Q: What chemical problem does this site on the Gag-pol polyprotein from Acer pose for a minibinder?

A: It combines helices and loops in which hydrophobic side chains lie among charged and polar groups. A binder must cover the greasy parts while offering partners to the polar groups it takes out of water. Every structure and outcome here is a model's prediction, with no experiment behind it.

Q: The target sequence is: MSGNGGNGGGHEGASSTRPPLLTGLNYSQWKGKMESYICQIHDRAWMAVEDGYDLPMMTPAGGGQDVLKPKAQWNAQEFEASKWNRKAMHAMDENQYKLIQNTQIAKVAWDILQVAHEGTEVVKESKLQVLQTQFELLRMGEDECFNDFEIKLMDIVNQSHQLGDPYSDRRVKQKIMRSPR

The starting binder, 68 residues long, is: QSSSPNSRYKVHAAVIKVDGKPVLLLFLVRFDANGRAVEADLVNSNLQRIPATEAERKAGEALLKKLQ

Co-folded model of the target and the binder:
């Protein structure tokens, strides 16, 4: 609620103070928007997603395999790296996605969401092909008023937008101009 | 203070299929001073090392090869 937009001032109808919402059919669109959102927090938060953050590790006094360093022994750089990872995780976990509730590593969360949603890209592409065909074939009927035609056109456009393939204003205007017979 | 001066550790996810179902694995990956991935240990969600099956061990080896 307390969203004074930080940089850039007001918002323009879309919520600029909240992370994008992932649905089952908008992963490709969500991915780009989430990258932008996390970058707006800080580039180092995005680096934690893209490259993964370095874990604070130590060699035990008796030797052996490195283990996680107790938090009480972290230096400033380790705290800072952990902070950027946590900010990235918070952005992705804002909407409480069950798939990532068991990880605290932003890169792992990102990879889990990618694996889970790549199968839905095929379904999304099939739906987009149907919508594109509907767009191309839509014509205003002989007795149809423009308002009713525009409703049908915008339904197709909005569905394509929800699936991450928006039509430009120019293309929509061109369709409108070419639809009266 | 760390006594492994040039090793860096990151967690990587990998997916294998067990009985046709995807199974998520987490690996703690050690990178040497040259940035090469040289070890991959299976870990649980708390980043504690756990024993790996043969299939999980092979997934770790494939992950290291991919990260070259």
């Amino acid at each position: 609620m307390s969203g004074n937009g930080g940089n850039g001032g007001g918002h323009e109808g879309a919520s600029s103070t909240r992370p994008p919402l992932l649905t089952g059919l908008n992963y490709s669109q969500w991915k780009g928007k989430m990258e932008s959102y996390i970058c707006q927090i800080h580039d180092r938060a995005w680096m934690a997603v893209e490259d993964g953050y370095d874990l604070p590790m130590m060699t035990p006094a008796g030797g052996g395999q490195d283990v996680l360093k107790p938090k009480a022994q972290w230096n400033a750089q380790e705290f800072e790296a952990s902070k950027w990872n946590r900010k990235a995780m918070h952005a992705m976990d804002e909407n409480q996605y069950k798939l990532i509730q068991n990880t605290q590593i932003a890169k792992v969360a990102w990879d889990i969401l990618q694996v889970a949603h790549e199968g839905t890209e095929v379904v999304k592409e099939s739906k987009l092909q149907v919508l594109q065909t509907q767009f191309e074939l839509l014509r205003m009927g002989e007795d149809e008023c423009f308002n009713d035609f525009e409703i049908k056109l915008m339904d197709i456009v909005n569905q394509s937008h929800q699936l991450g393939d928006p039509y430009s204003d120019r293309r929509v205007k061109q369709k409108i101009m070419r639809s009266p017979r | 203070q760390s006594s492994s001066p040039n090793s860096r550790y990151k967690v990587h996810a990998a997916v294998i299929k067990v009985d046709g179902k995807p199974v998520l694995l987490l690996f703690l990956v050690r990178f040497d001073a040259n940035g090469r991935a040289v070890e991959a240990d299976l870990v649980n969600s708390n980043l504690q090392r756990i024993p790996a099956t043969e299939a999980e061990r092979k997934a770790g080896e494939a992950l290291l090869k991919k990260l070259q």

The first trial makes R49M in the binder. What happens?

A: Arg49, in a loop, rests against target Gln65 and hydrogen-bonds to the backbone of target Asp66. The variant ranks worse than the start, which remains the running best. Methionine keeps the Gln65 contact, but its side chain cannot donate a hydrogen bond, and that loss is the likely cost.

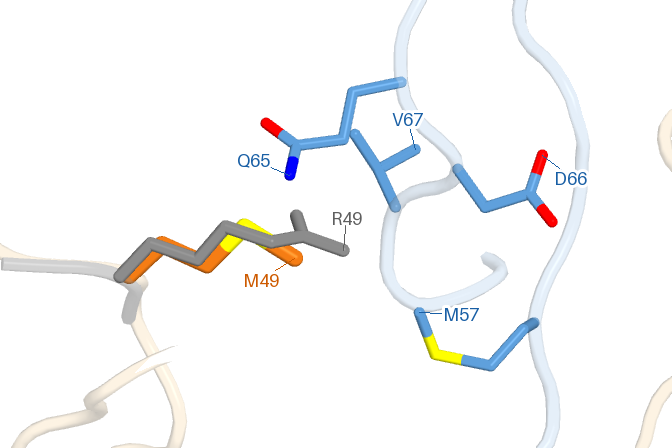
R49M, with the old side chain gray, the new one orange, and target Met57, Gln65, Asp66 and Val67 blue. Only one of the repeated predictions is pictured each time, with dashes for its possible hydrogen bonds; a bond that most other predictions lack is treated as absent in the text.

Q: What about K10G+L47Y?

A: Lys10, on the first strand, hydrogen-bonds to the target's Asp51 backbone, lies against Gly52 and forms a salt bridge with Asp54. Loop residue Leu47 contacts target Leu55 and Leu68. The pair ranks about level with the start and is not kept. Gly10 only grazes target Tyr53, while Tyr47 meets target Leu55 and Ile105 and bonds to the Gln104 backbone. Contacts also shift elsewhere, so gains may offset losses.

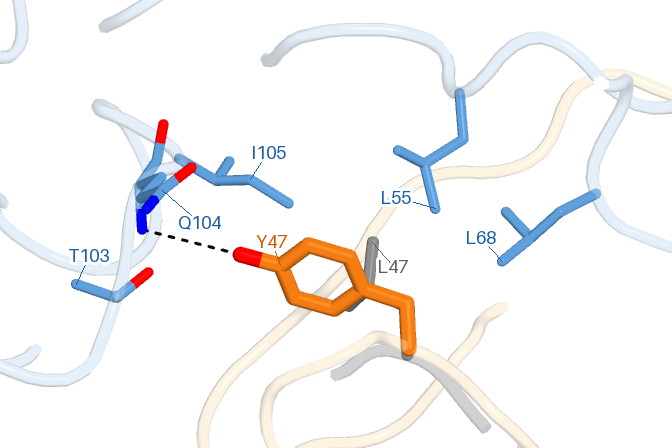
L47Y with target Leu55, Leu68, Thr103, Gln104 and Ile105.

Q: How does V15F+L47S fare?

A: Val15, on the first strand, touches Val115 in a target helix, and Leu47 lies against target Leu55 and Leu68. This variant is superior by the score and becomes the running best. Phe15 reaches both Ile112 and Val115 of the target, Ser47 retains only Leu68, and binder Asp41 gains a hydrogen bond to target Gln65. The ring plausibly covers the hydrophobic helix face more fully, though neither mutation is tested alone.

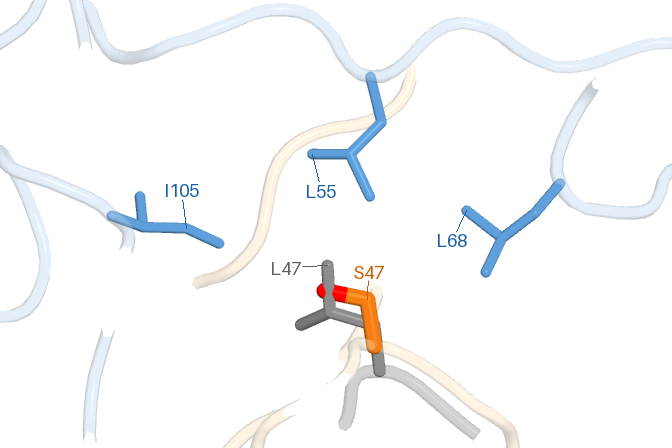
L47S with target Leu55, Leu68 and Ile105.

Q: And R8K?

A: Arg8, on the first strand, lies against target Asp54 in a salt bridge. The ranking is essentially unchanged, and arginine stays. Lysine keeps the positive charge but hardly reaches Asp54, suggesting that close pairing here adds little.

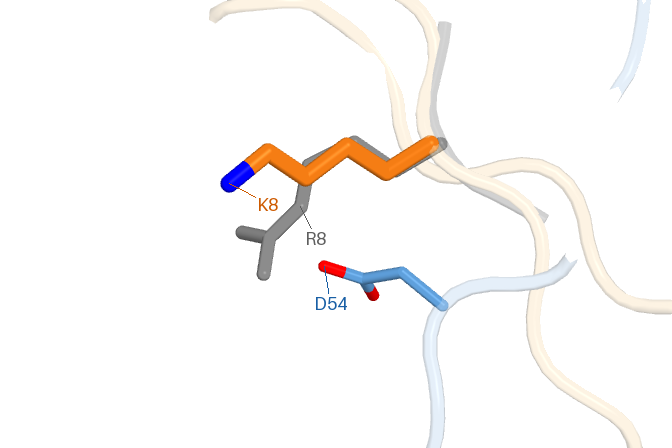
R8K beside target Asp54.

Q: What does Y9F do?

A: Tyr9, next along the strand, makes a backbone-to-backbone hydrogen bond with target Leu55, contacts Met57 and Asp66, and hydrogen-bonds to the latter. The variant ranks about the same and is set aside. Phenylalanine preserves everything except the bond to Asp66, so the hydroxyl appears dispensable.

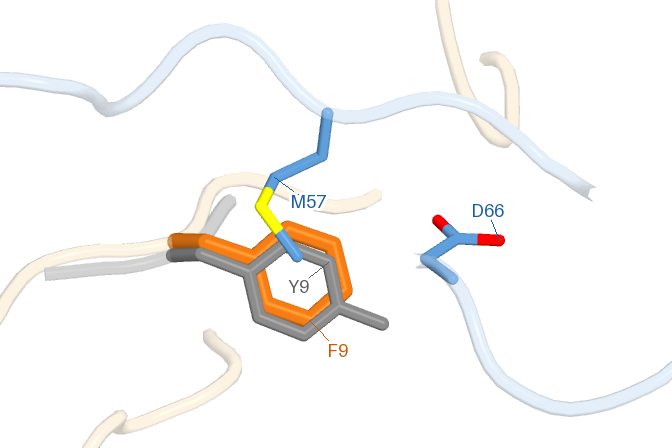
Y9F with target Met57 and Asp66.

Q: What comes of L28K+R49K?

A: Leu28, on the second strand, lightly brushes target Leu55 and Met57, while Arg49 engages target Gln65 and the Asp66 backbone. The pair ranks far worse and is dropped. No reliable binding arrangement is predicted, so there are no new contacts to interpret. A charge near hydrophobic residues could be costly, as could losing arginine's reach, but the effects cannot be separated.

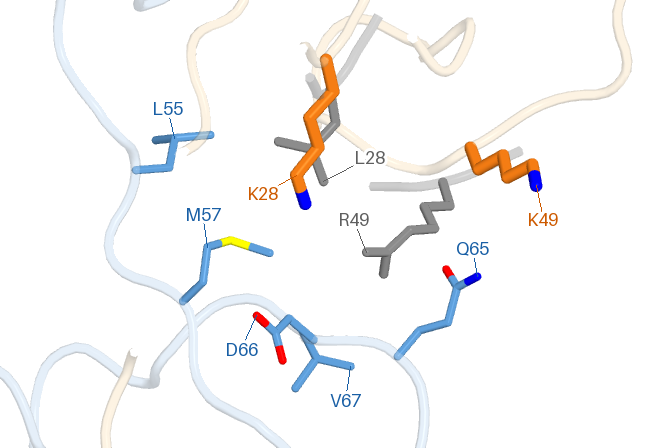
L28K+R49K with target Leu55, Met57, Gln65, Asp66 and Val67.

Q: How about V11N+Q48E?

A: Val11, on the first strand, nestles among target Leu55, Ile105 and Val108. Loop residue Gln48 just grazes target Leu68. The variant is inferior by the score, leaving the running best in place. Asn11 retains only Ile105, and Glu48 has no lasting target contact. Placing a polar amide in a hydrophobic cluster is the likelier problem, although the added negative charge may contribute.

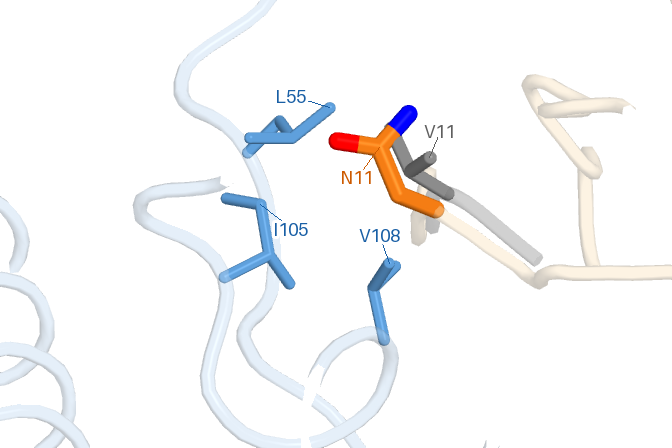
V11N with target Leu55, Ile105 and Val108.

Q: What happens with N46G+S47P?

A: Both loop residues meet target Leu68, Asn46 faintly and Ser47 more closely. The result ranks far worse and is discarded. The binder sits differently, with the Gly46 backbone hydrogen-bonding to target Gln101 and Pro47 just reaching that residue. Glycine loosens a backbone and proline restricts it, so together they may reshape the loop.

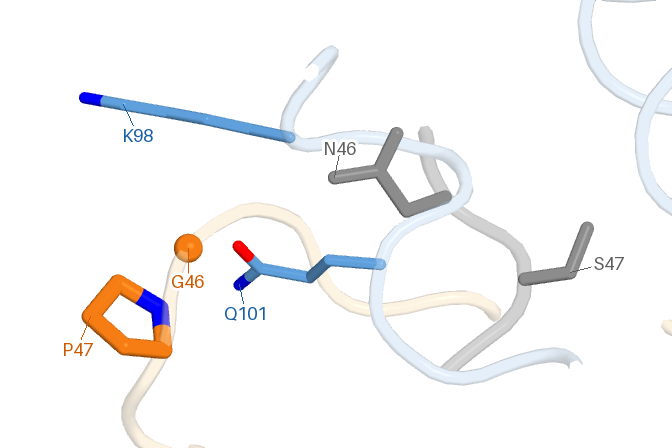
N46G+S47P with target Lys98 and Gln101, the old binder laid onto the new pose.

Q: And F15E+R49L?

A: Phe15 covers target Ile112 and Val115, and Arg49 holds target Gln65 and the Asp66 backbone. This pair is far inferior by the score and is not carried forward. The prediction cannot place the binder with confidence. Glutamate would bring charge to a hydrophobic patch, and leucine cannot supply arginine's hydrogen bond, so either or both may be responsible.

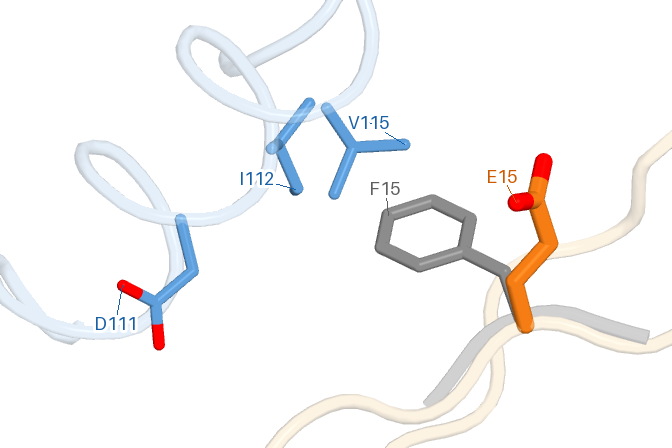
F15E with target Asp111, Ile112 and Val115, the variant laid onto the earlier design's pose.

Q: Where does H12F+A13L rank?

A: In the running best, these first-strand residues make only glancing contacts, His12 with target Lys107 and Ala13 with target Val108. The variant comes out about even and is not adopted. Phe12 settles against Lys107, and Leu13 reaches target Asp111 and Ile112. However, binder Phe15 loses Ile112 and Val115, and binder Leu24 loses Ile112. The added bulk seems to trade one set of helix contacts for another.

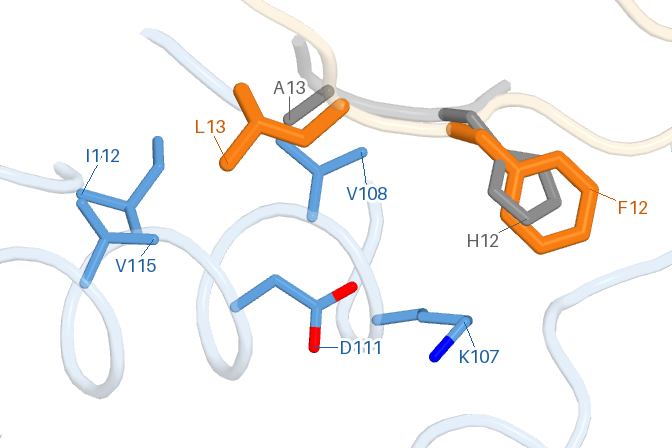
H12F+A13L with target Lys107, Val108, Asp111, Ile112 and Val115.

Q: What about Q48M?

A: Gln48 sits in its loop at the edge of target Leu68. The ranking hardly moves, so glutamine remains. Methionine makes fuller contact with Leu68, as suits a nonpolar side chain, and the contacts do not explain why this brings no benefit.

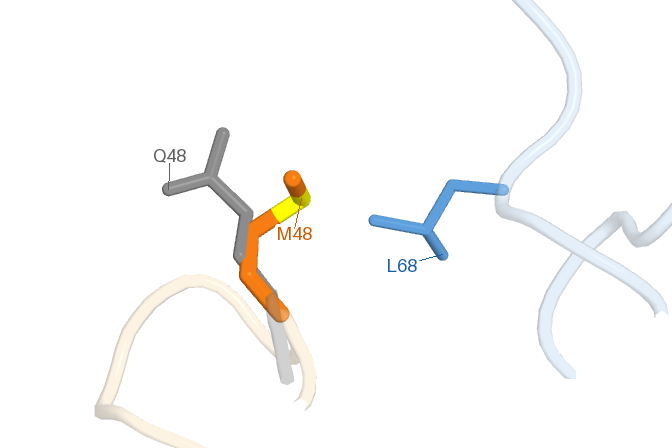
Q48M beside target Leu68.

Q: How does L26Q fare?

A: Leu26, on the second strand, leans on target Val108. The variant ranks better and becomes the running best. Gln26 keeps that contact and adds hydrogen bonds to target Thr103 and the Asn102 backbone. Glutamine probably suits this boundary between helix and loop, with its carbon stem against the valine and its amide among polar groups. The binder's N-terminal loop may help too: Ser2 and Pro5 gain contacts with target Met58 and Met57, and Ser3 pairs backbones with target Thr59. Binder Ser47 loosens from target Leu68.

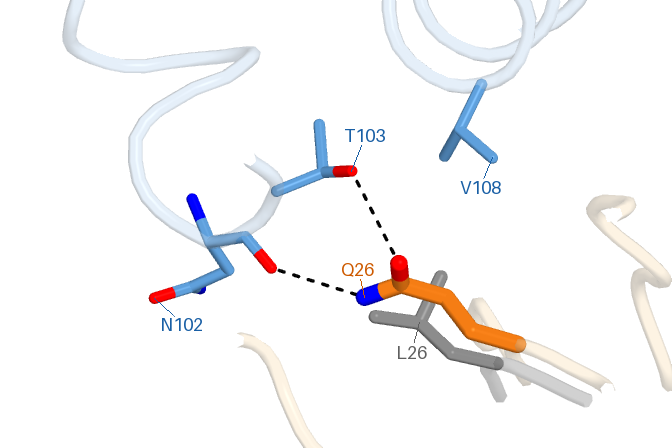
L26Q with target Asn102, Thr103 and Val108.

Q: What does Q1M do?

A: Gln1, at the binder's tip, skims target Thr59, Pro60 and Ala61. The variant is comparable by the score and is not kept. Met1 only brushes Ala61, and binder Phe15 picks up target Asp111. The terminal side chain is probably too loosely engaged to matter much.

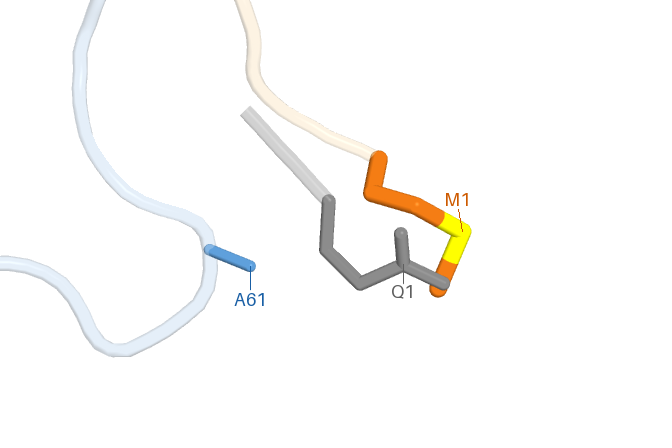
Q1M beside target Ala61.

Q: And Q26Y+R49V?

A: Gln26 bonds to target Asn102 and Thr103 while touching Val108, and Arg49 engages target Gln65 and Asp66. The pair ranks far worse, so the running best stands. Tyr26 keeps only Val108, and Val49 has no stable target contact. The binder's N-terminal loop also loses contacts with target Met58 and Thr59. Lost hydrogen bonds at both mutated positions are a plausible cause, in unknown proportions.

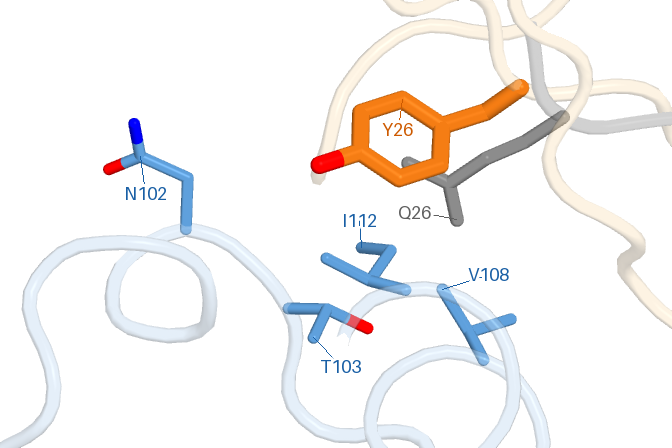
Q26Y with target Asn102, Thr103, Val108 and Ile112.

Q: What happens with A13L+S47Y?

A: Ala13 now rests on target Val108, while Ser47 lightly touches target Leu55, Leu68 and Ile105. The variant is inferior by the score and is dropped. Leu13 again reaches target Asp111 and Ile112. Tyr47 lies against target Gln104 and Ile105 and hydrogen-bonds to Thr103 and the Gln104 backbone. Meanwhile, binder Ser3 and Pro5 lose their hold on target Thr59, Met57 and Met58, which may outweigh the gains. Leu13 and Tyr47 each appear in an earlier neutral pair, so neither is clearly harmful alone.

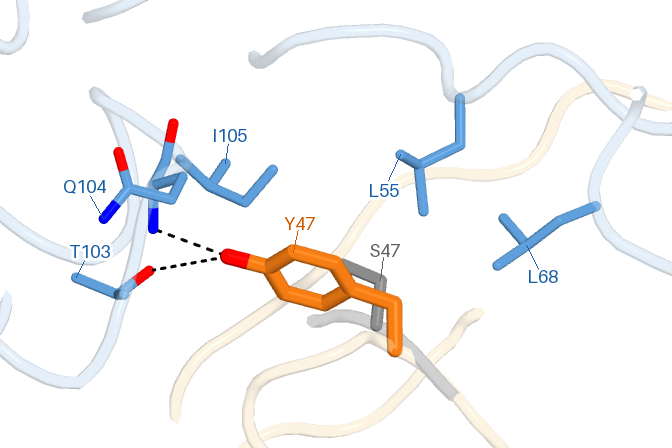
S47Y with target Leu55, Leu68, Thr103, Gln104 and Ile105.

Q: Which design is best overall?

A: The one carrying V15F+L26Q+L47S ranks far better than the start, and its interface is confidently predicted. Its sequence is: QSSSPNSRYKVHAAFIKVDGKPVLLQFLVRFDANGRAVEADLVNSNSQRIPATEAERKAGEALLKKLQ

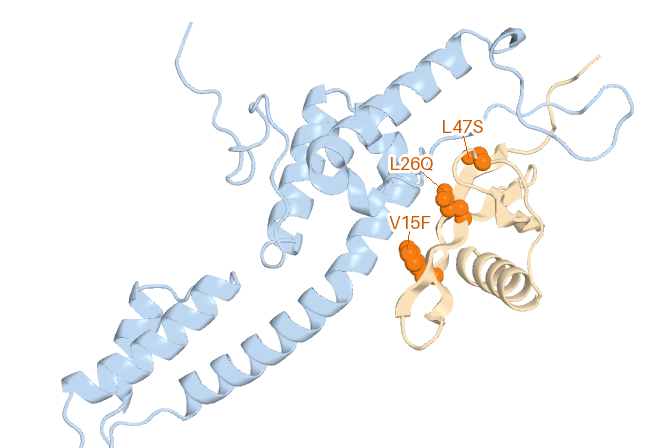
The whole final complex, with the target pale blue, the binder pale orange and side chains that differ from the start as orange spheres.

Q: What does this target want from a binder?

A: The predictions favor a hydrophobic center. Binder Val11 fits among target Leu55, Ile105 and Val108, while binder Phe15 and Leu24 together cover target Ile112 and Val115. An aromatic ring at binder position 9 lies on target Met57, with or without a hydroxyl, as its backbone pairs with target Leu55.

Around that center, they favor side chains that hydrogen-bond to the backbone of target loops. Glutamine at binder position 26 and arginine at 49 have the clearest support, since single mutations test each. The binder's N-terminal contacts with target Met57 through Thr59 also look worth preserving, whereas binder positions 1, 8 and 48 tolerate the single mutations tried.

On the less certain evidence of paired mutations, the predictions disfavor polar or charged residues at binder positions 11, 15 and 28, and glycine with proline at 46 and 47. Extra bulk is not expected to strengthen binding when its new contacts come at the expense of existing ones.